# Fitting a helical minibinder to a VPS37 C-terminal domain-containing protein

A tyrosine stood out on the helical binding surface of this target, a VPS37 C-terminal domain-containing protein. Its ring offered a platform for leucines, while its hydroxyl group could form a hydrogen bond. The binder laid against this surface was a 70-residue minibinder with two helices. All the structures described here were models of the two proteins together, and every binding outcome was a prediction drawn from them, not a measurement.

Target sequence: MTPRKEKALQALLVSRTRAEAAKVAGIAESTLRSYMQDSEFVDRYKQAFGDIVRDAARQAQQTLSPALSTLREIMEDKGEQAQARITAARSVLEYSLKLCEQTDILEQLRELEKWKMESEER

Starting binder sequence: GRSALELREILASSATAFSTQLDEAISNGGSASERIRIVLEFLEVVLETLREFRKAERASDRAEDLEDDS

Backbone model:
Amino acid sequence: MTPRKEKALQALLVSRTRAEAAKVAGIAESTLRSYMQDSEFVDRYKQAFGDIVRDAARQAQQTLSPALSTLREIMEDKGEQAQARITAARSVLEYSLKLCEQTDILEQLRELEKWKMESEER
Amino acid sequence: GRSALELREILASSATAFSTQLDEAISNGGSASERIRIVLEFLEVVLETLREFRKAERASDRAEDLEDDS
């Protein structure tokens, strides 16, 4: 990757639009468009984007555990109102499934579970 | 849309706010309904932010296809 392409890649990560990224990188939009047709550039961008997502999800995971544990504790507390317990139980299931569908970081956990299933079938 | 770095900052800010609010609610004997609300608000931000990450990632994947012609 050339220094000019590297600058354009970094601009894409901090910008909301390609037009903004081109301005930040000091290049024409047509030049940026041609970079987005270069497979090496696109692969580098996807990897850098994925690293940001994994960093963000890792930071959030340190907080997701106490969040989900709070719901589980409410669900399991026989002294709580029945409606609160039902809401907590439904929420644990709903959000656990939705989060697994949306995060590339949670796909690392799915890969471990997939690898585990394949090992058990041996 | 938001940039990848903005989305990371939104998650970090939301995680910090959640931890503070939950700790305060637990310390003050907050109701189950209040604790559930605090948790669900955080989970919604996480979910929406991850959806935005995936939308941006998929738009990048399709940029090669969309830029072939017109």
């Amino acid at each position: 990757m050339t220094p000019r392409k590297e600058k354009a890649l970094q601009a894409l990560l901090v910008s909301r639009t390609r037009a903004e990224a081109a301005k930040v990188a000091g290049i024409a939009e047509s030049t940026l468009r041609s970079y987005m047709q270069d497979s090496e550039f696109v692969d580098r961008y996807k990897q850098a984007f994925g690293d940001i997502v994994r960093d963000a999800a890792r930071q959030a995971q340190q907080t997701l555990s106490p969040a989900l544990s709070t719901l589980r504790e409410i669900m399991e507390d026989k002294g709580e109102q029945a409606q609160a317990r039902i809401t907590a139980a439904r929420s644990v299931l709903e959000y656990s499934l939705k989060l697994c569908e949306q995060t590339d970081i949670l796909e690392q956990l799915r890969e471990l579970e997939k690898w585990k299933m394949e090992s058990e079938e041996r | 849309g938001r940039s990848a770095l903005e989305l990371r900052e939104i998650l970090a800010s939301s995680a910090t706010a959640f931890s503070t609010q939950l700790d305060e609610a637990i310390s003050n004997g907050g109701s189950a309904s209040e604790r559930i609300r605090i948790v669900l608000e955080f989970l919604e931000v996480v979910l929406e932010t991850l959806r935005e990450f995936r939308k941006a990632e998929r738009a990048s994947d399709r940029a090669e296809d969309l830029e072939d012609d017109s």

The tyrosine, target Y95, was surrounded by binder L40, L43 and L47 and hydrogen-bonded to binder E44. Elsewhere, the binder's second helix stretched from target I74 and E80 to Y45 and F49, while its first helix ran past target L13, I52 and T63. Each mutant was made from, and compared with, the best design so far, called the parent.

## 1. S60I

Binder S60, late in the second helix, rested against target Y45. With isoleucine in its place, the design was predicted to bind better. I60 kept the contact with Y45 and also reached target K46 and F49. The larger, nonpolar side chain probably covered aromatic surface that serine had left exposed. This mutant became the parent.

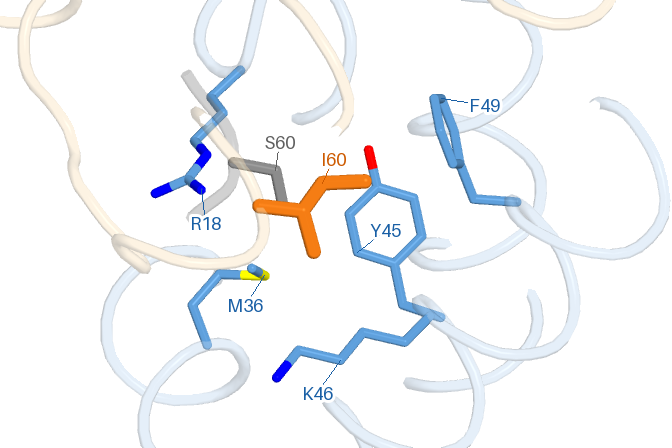
S60I near target Y45, K46 and F49, with the old side chain in gray, the new one in orange and target residues in blue. Dashes in these pictures mark polar contacts in a single prediction; the description keeps to bonds found in a majority of the models.

## 2. E6W

Binder E6, early in the first helix, only grazed target R16 in the parent, although the two had formed a salt bridge in the starting model. Tryptophan here was predicted to be harmless but no help. The ring found no lasting partner, which suggested that neither side chain contributed much. E6 was retained.

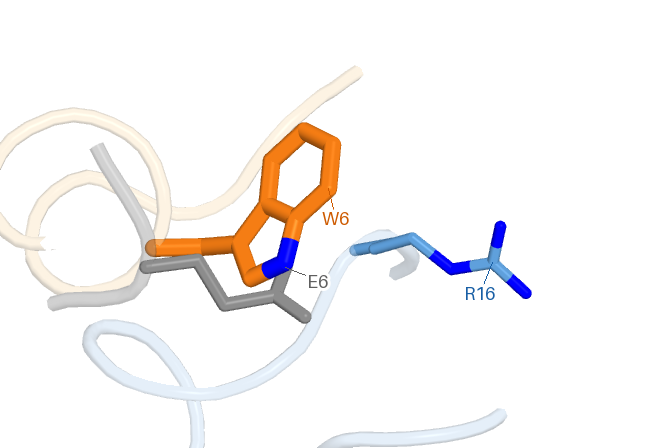
E6W beside target R16.

## 3. A4F

The methyl group of binder A4, in the first helix, sat against target F49 and I52. When it was enlarged to phenylalanine, the mutant came out behind in the prediction. The ring kept both neighbors and added target L13 and Y45, but binder A56 lost its contact with F49. The extra bulk may have crowded a spot where both binder helices met the target. Alanine stayed.

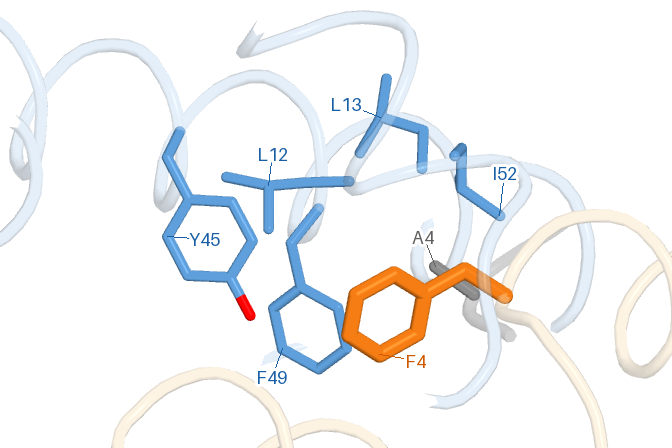
A4F among target L12, L13, Y45, F49 and I52.

## 4. A15I

Binder A15, midway along the first helix, touched target T63. The prediction for an isoleucine mutant was level with that for the parent. I15 reached target Q59 as well as T63, while binder F42 lost touch with target L64. There seemed to be room for a branched side chain but little reward beside these polar neighbors, and the mutation was not kept.

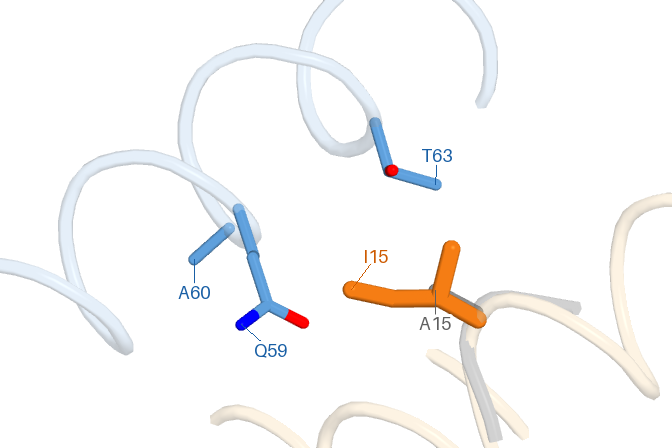
A15I with target Q59, A60 and T63.

## 5. R8S

Binder R8, in the first helix, lay across target I52 and A56 and formed a salt bridge with target D55. Shortening it to serine was predicted to be harmful. S8 hardly reached I52 or A56, the salt bridge was gone, and binder A56 parted from target F49. New contacts around binder I60 and E64 apparently did not compensate. Loss of length, charge or both could explain the result, and R8 remained.

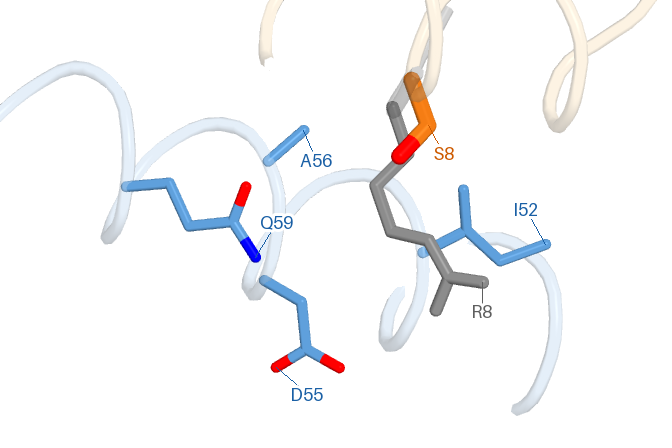
R8S facing target I52, D55, A56 and Q59.

## 6. L22N

Further along the first helix, binder L22 made only a glancing contact with target T70. Changing it to asparagine left predicted binding about the same. N22 was equally remote from T70, and binder R35 exchanged its salt bridge with target E80 for one with E73. The position probably lay too far out for its polarity to matter. The parent was unchanged.

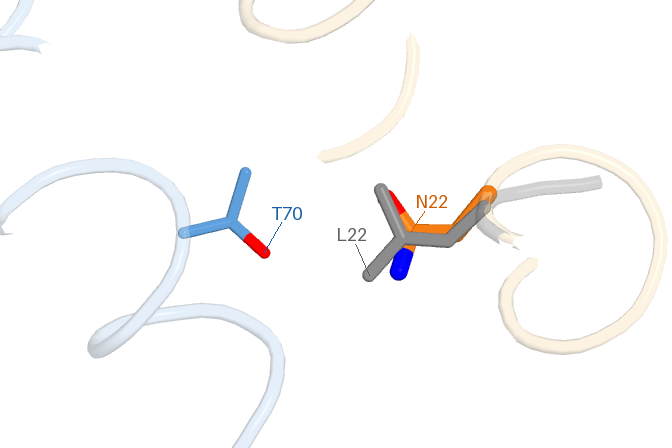
L22N near target T70.

## 7. S3N

Binder S3, in the loop before the first helix, touched target V14 and S15. By the model, an asparagine mutant was neither more nor less likely to bind. N3 stayed against V14 and hydrogen-bonded to its backbone, but the backbone hydrogen bond between binder L5 and target L13 disappeared. One bond may simply have paid for the other. Serine was kept.

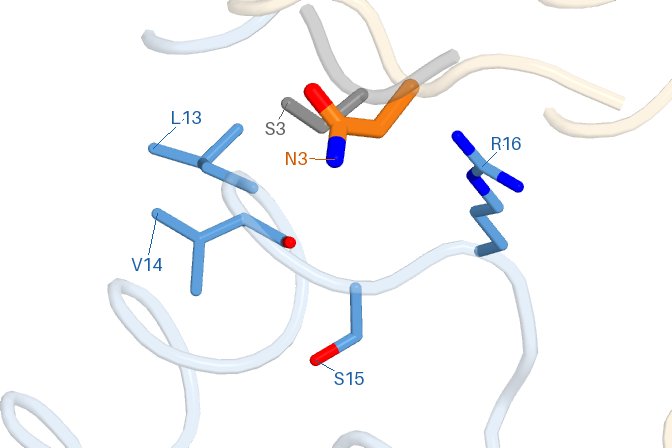
S3N alongside target L13, V14, S15 and R16.

## 8. R8K

Binder R8, the partner of target I52, D55 and A56, was next replaced by lysine. This mutation was predicted to be neutral. K8 lay against the same residues, though without the salt bridge. Taken with the serine mutant, this suggested that a long, positively charged side chain mattered more than arginine's particular pairing with D55. The parent kept its arginine.

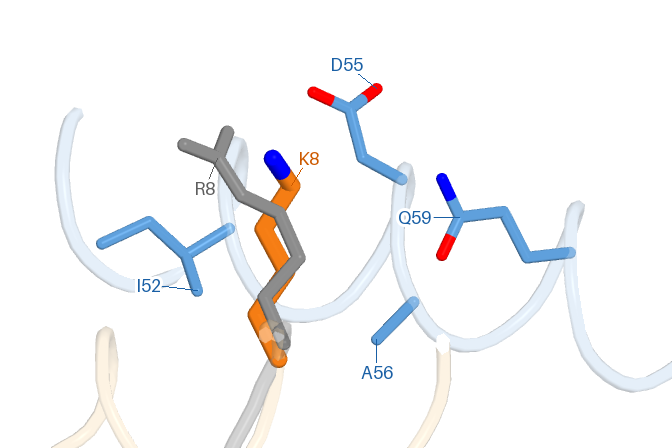
R8K with target I52, D55, A56 and Q59.

## 9. D65S

Binder D65, near the end of the second helix, had no consistent contact with the target. Serine made no appreciable difference to the prediction. S65 also stood clear, so the lost charge presumably had no partner to miss. The mutation was set aside.

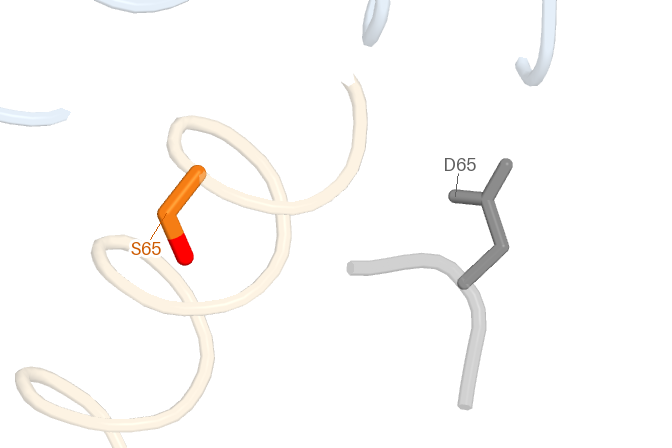
D65S, with the old binder laid onto the new pose and no target residue close enough to be drawn.

## 10. E57V

Binder E57, in the second helix, leaned on target F49 in the parent. The valine mutant came out even in the prediction. V57 held on to F49 and added target Q108 and L109, while binder F42 again lost target L64. The contacts did not make clear why the added nonpolar contact brought no benefit. E57 stayed in place.

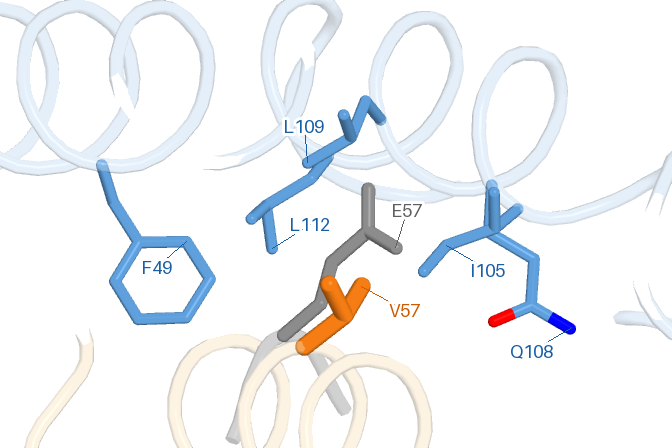
E57V among target F49, I105, Q108, L109 and L112.

## 11. L47G

In the middle of the second helix, binder L47 nestled against target Y95, K98 and L99. With glycine there, the design was less likely to bind, by the model. G47 merely brushed target Q102, and the loss spread: binder F42, E44 and V46 no longer rested against target A67, Y95 and L64, respectively. Removing the leucine probably left a nonpolar cavity, and glycine may also have loosened the helix. Leucine was retained.

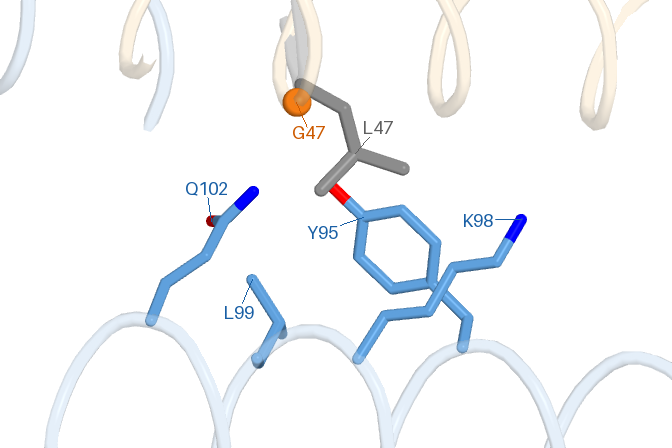
L47G opposite target Y95, K98, L99 and Q102.

## 12. R54Y

Binder R54, in the second helix, touched target I105 in the parent. A tyrosine substitution was predicted to be harmless, without offering any gain. Y54 made no persistent contact, which implied that the arginine's hold on I105 had been dispensable. It was not carried forward.

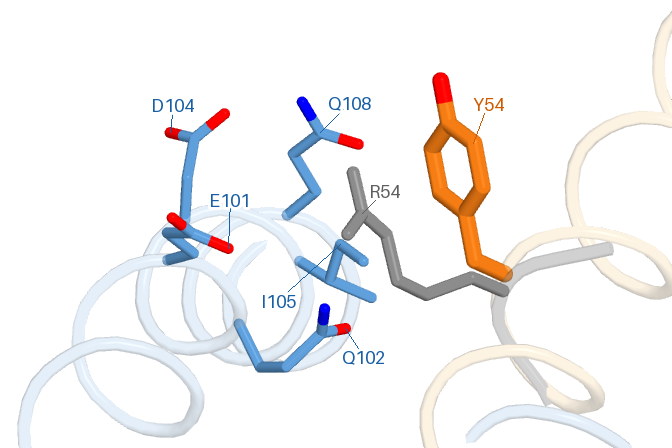
R54Y near target E101, Q102, D104, I105 and Q108.

## 13. F18W

The ring of binder F18, in the first helix, lay on target T63 and A67. Its tryptophan counterpart was predicted to bind far worse. W18 kept A67 but exchanged T63 for target P66. Binder A15 also lost T63, and binder F42 lost target L64. The larger indole probably could not fit where the phenyl ring had, and disturbed the neighboring parts of both helices. F18 remained.

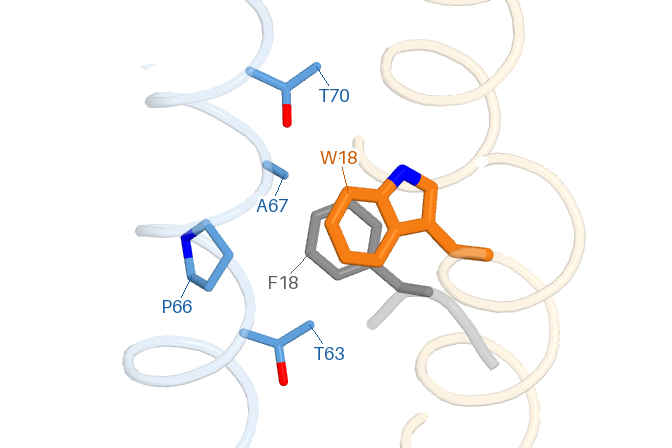
F18W against target T63, P66, A67 and T70.

## 14. D65Q

Binder D65, which stood away from the target, was also changed to glutamine. Predicted binding was essentially unaltered. Despite its greater length, Q65 found no regular partner, consistent with the serine result and with a position outside the interface. Aspartate stayed.

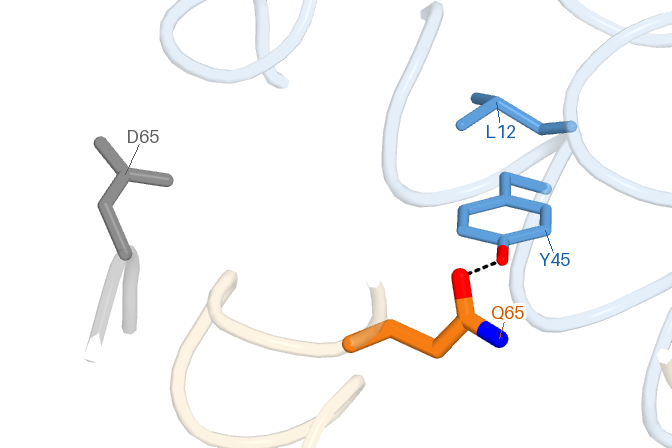
D65Q, with the old binder laid onto the new pose and target L12 and Y45 drawn.

## 15. L50F

Binder L50, one turn beyond L47 in the second helix, contacted target Q102. The phenylalanine mutant came out ahead in the prediction. Its ring settled against target A57, A60 and I105, trading a polar neighbor for nonpolar ones. The small alanines probably left a hollow that phenylalanine filled more fully than leucine. This mutant, which also carried S60I, became the parent.

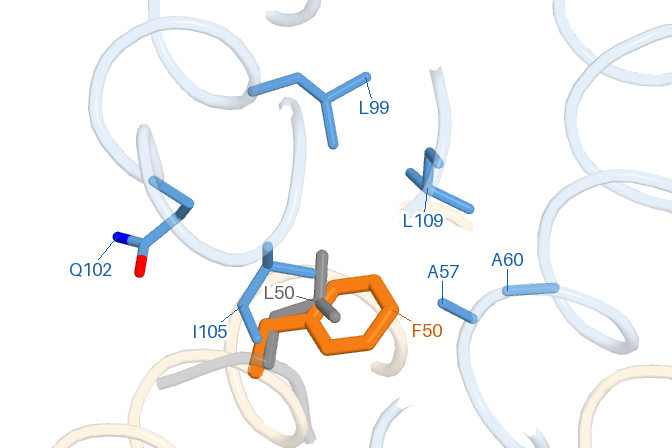
L50F among target A57, A60, L99, Q102, I105 and L109.

## 16. E67P

At the far end of the second helix, binder E67 skimmed target R18 and R33. Proline in this position was predicted to be harmless, but no improvement. P67 had no stable contact; elsewhere, binder F50 gained target A56 and binder E57 lost target F49. Proline usually disrupts helices, but so near the terminus there was presumably little to disrupt. The mutation was not adopted.

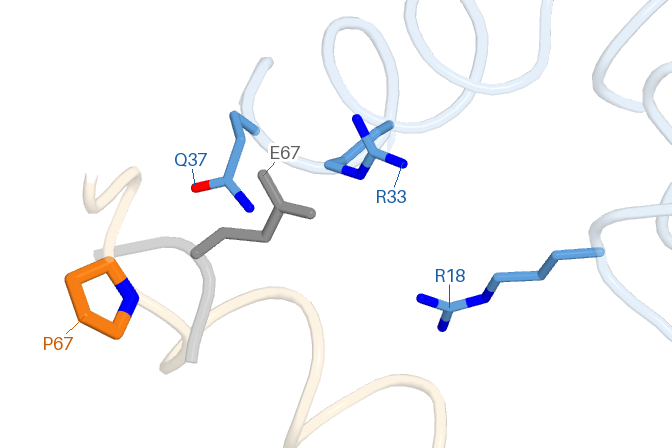
E67P near target R18, R33 and Q37.

## 17. E67K

The charge of binder E67, loosely placed near target R18 and R33, was then reversed with lysine. The mutant was predicted to bind about as well as the parent. K67 lay against target Q37. Tolerance of both proline and lysine suggested that attraction to the arginines had counted for little, and glutamate was kept.

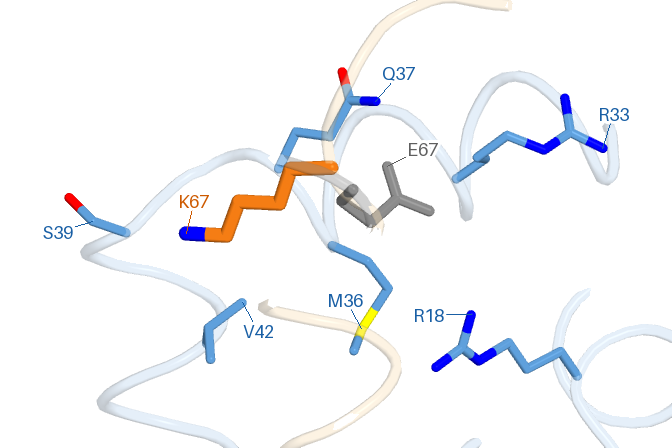
E67K with target R18, R33, M36, Q37, S39 and V42.

## The final design

The best design overall was S60I+L50F, which was predicted to bind better than the starting binder and had a confidently modeled interface.

Final binder sequence: GRSALELREILASSATAFSTQLDEAISNGGSASERIRIVLEFLEVVLETFREFRKAERAIDRAEDLEDDS

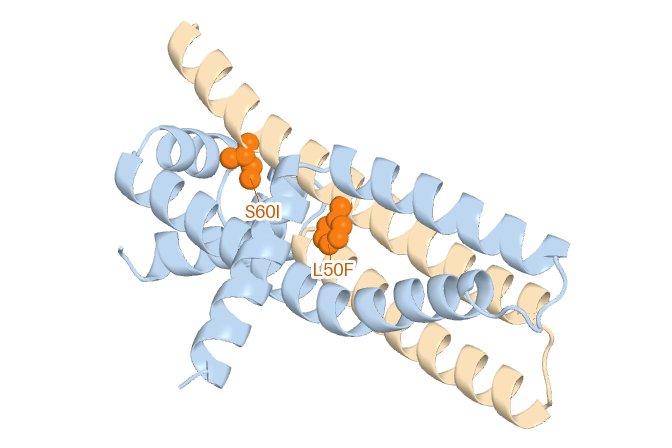
The whole final complex, with the target in pale blue, the binder in pale orange and the side chains changed by S60I+L50F as orange spheres.

## What the target wanted from a binder

The predictions favored a long nonpolar stripe on the binder's second helix. That meant a leucine at 47 against target Y95, K98 and L99, a phenylalanine at 50 over target A57, A60 and I105, and an isoleucine at 60 against target Y45, K46 and F49. Binder I36, V39, L40, F42, L43, V46 and F53 completed the stripe in the models, although they were never varied.

On the first helix, the predictions favored a close match in size: a small residue at 4 beside target F49 and I52, phenylalanine at 18 on target T63 and A67, and a long basic side chain at 8 across target I52, D55 and A56. Binder positions 3, 6, 15, 22, 54, 57, 65 and 67 tolerated the substitutions tried, with no predicted gain.

The changes to avoid, by the model, were extra bulk at binder positions 4 and especially 18, and truncation at 8 or 47. Added nonpolar surface was predicted to help only where the target appeared to have both a matching patch and room to receive it.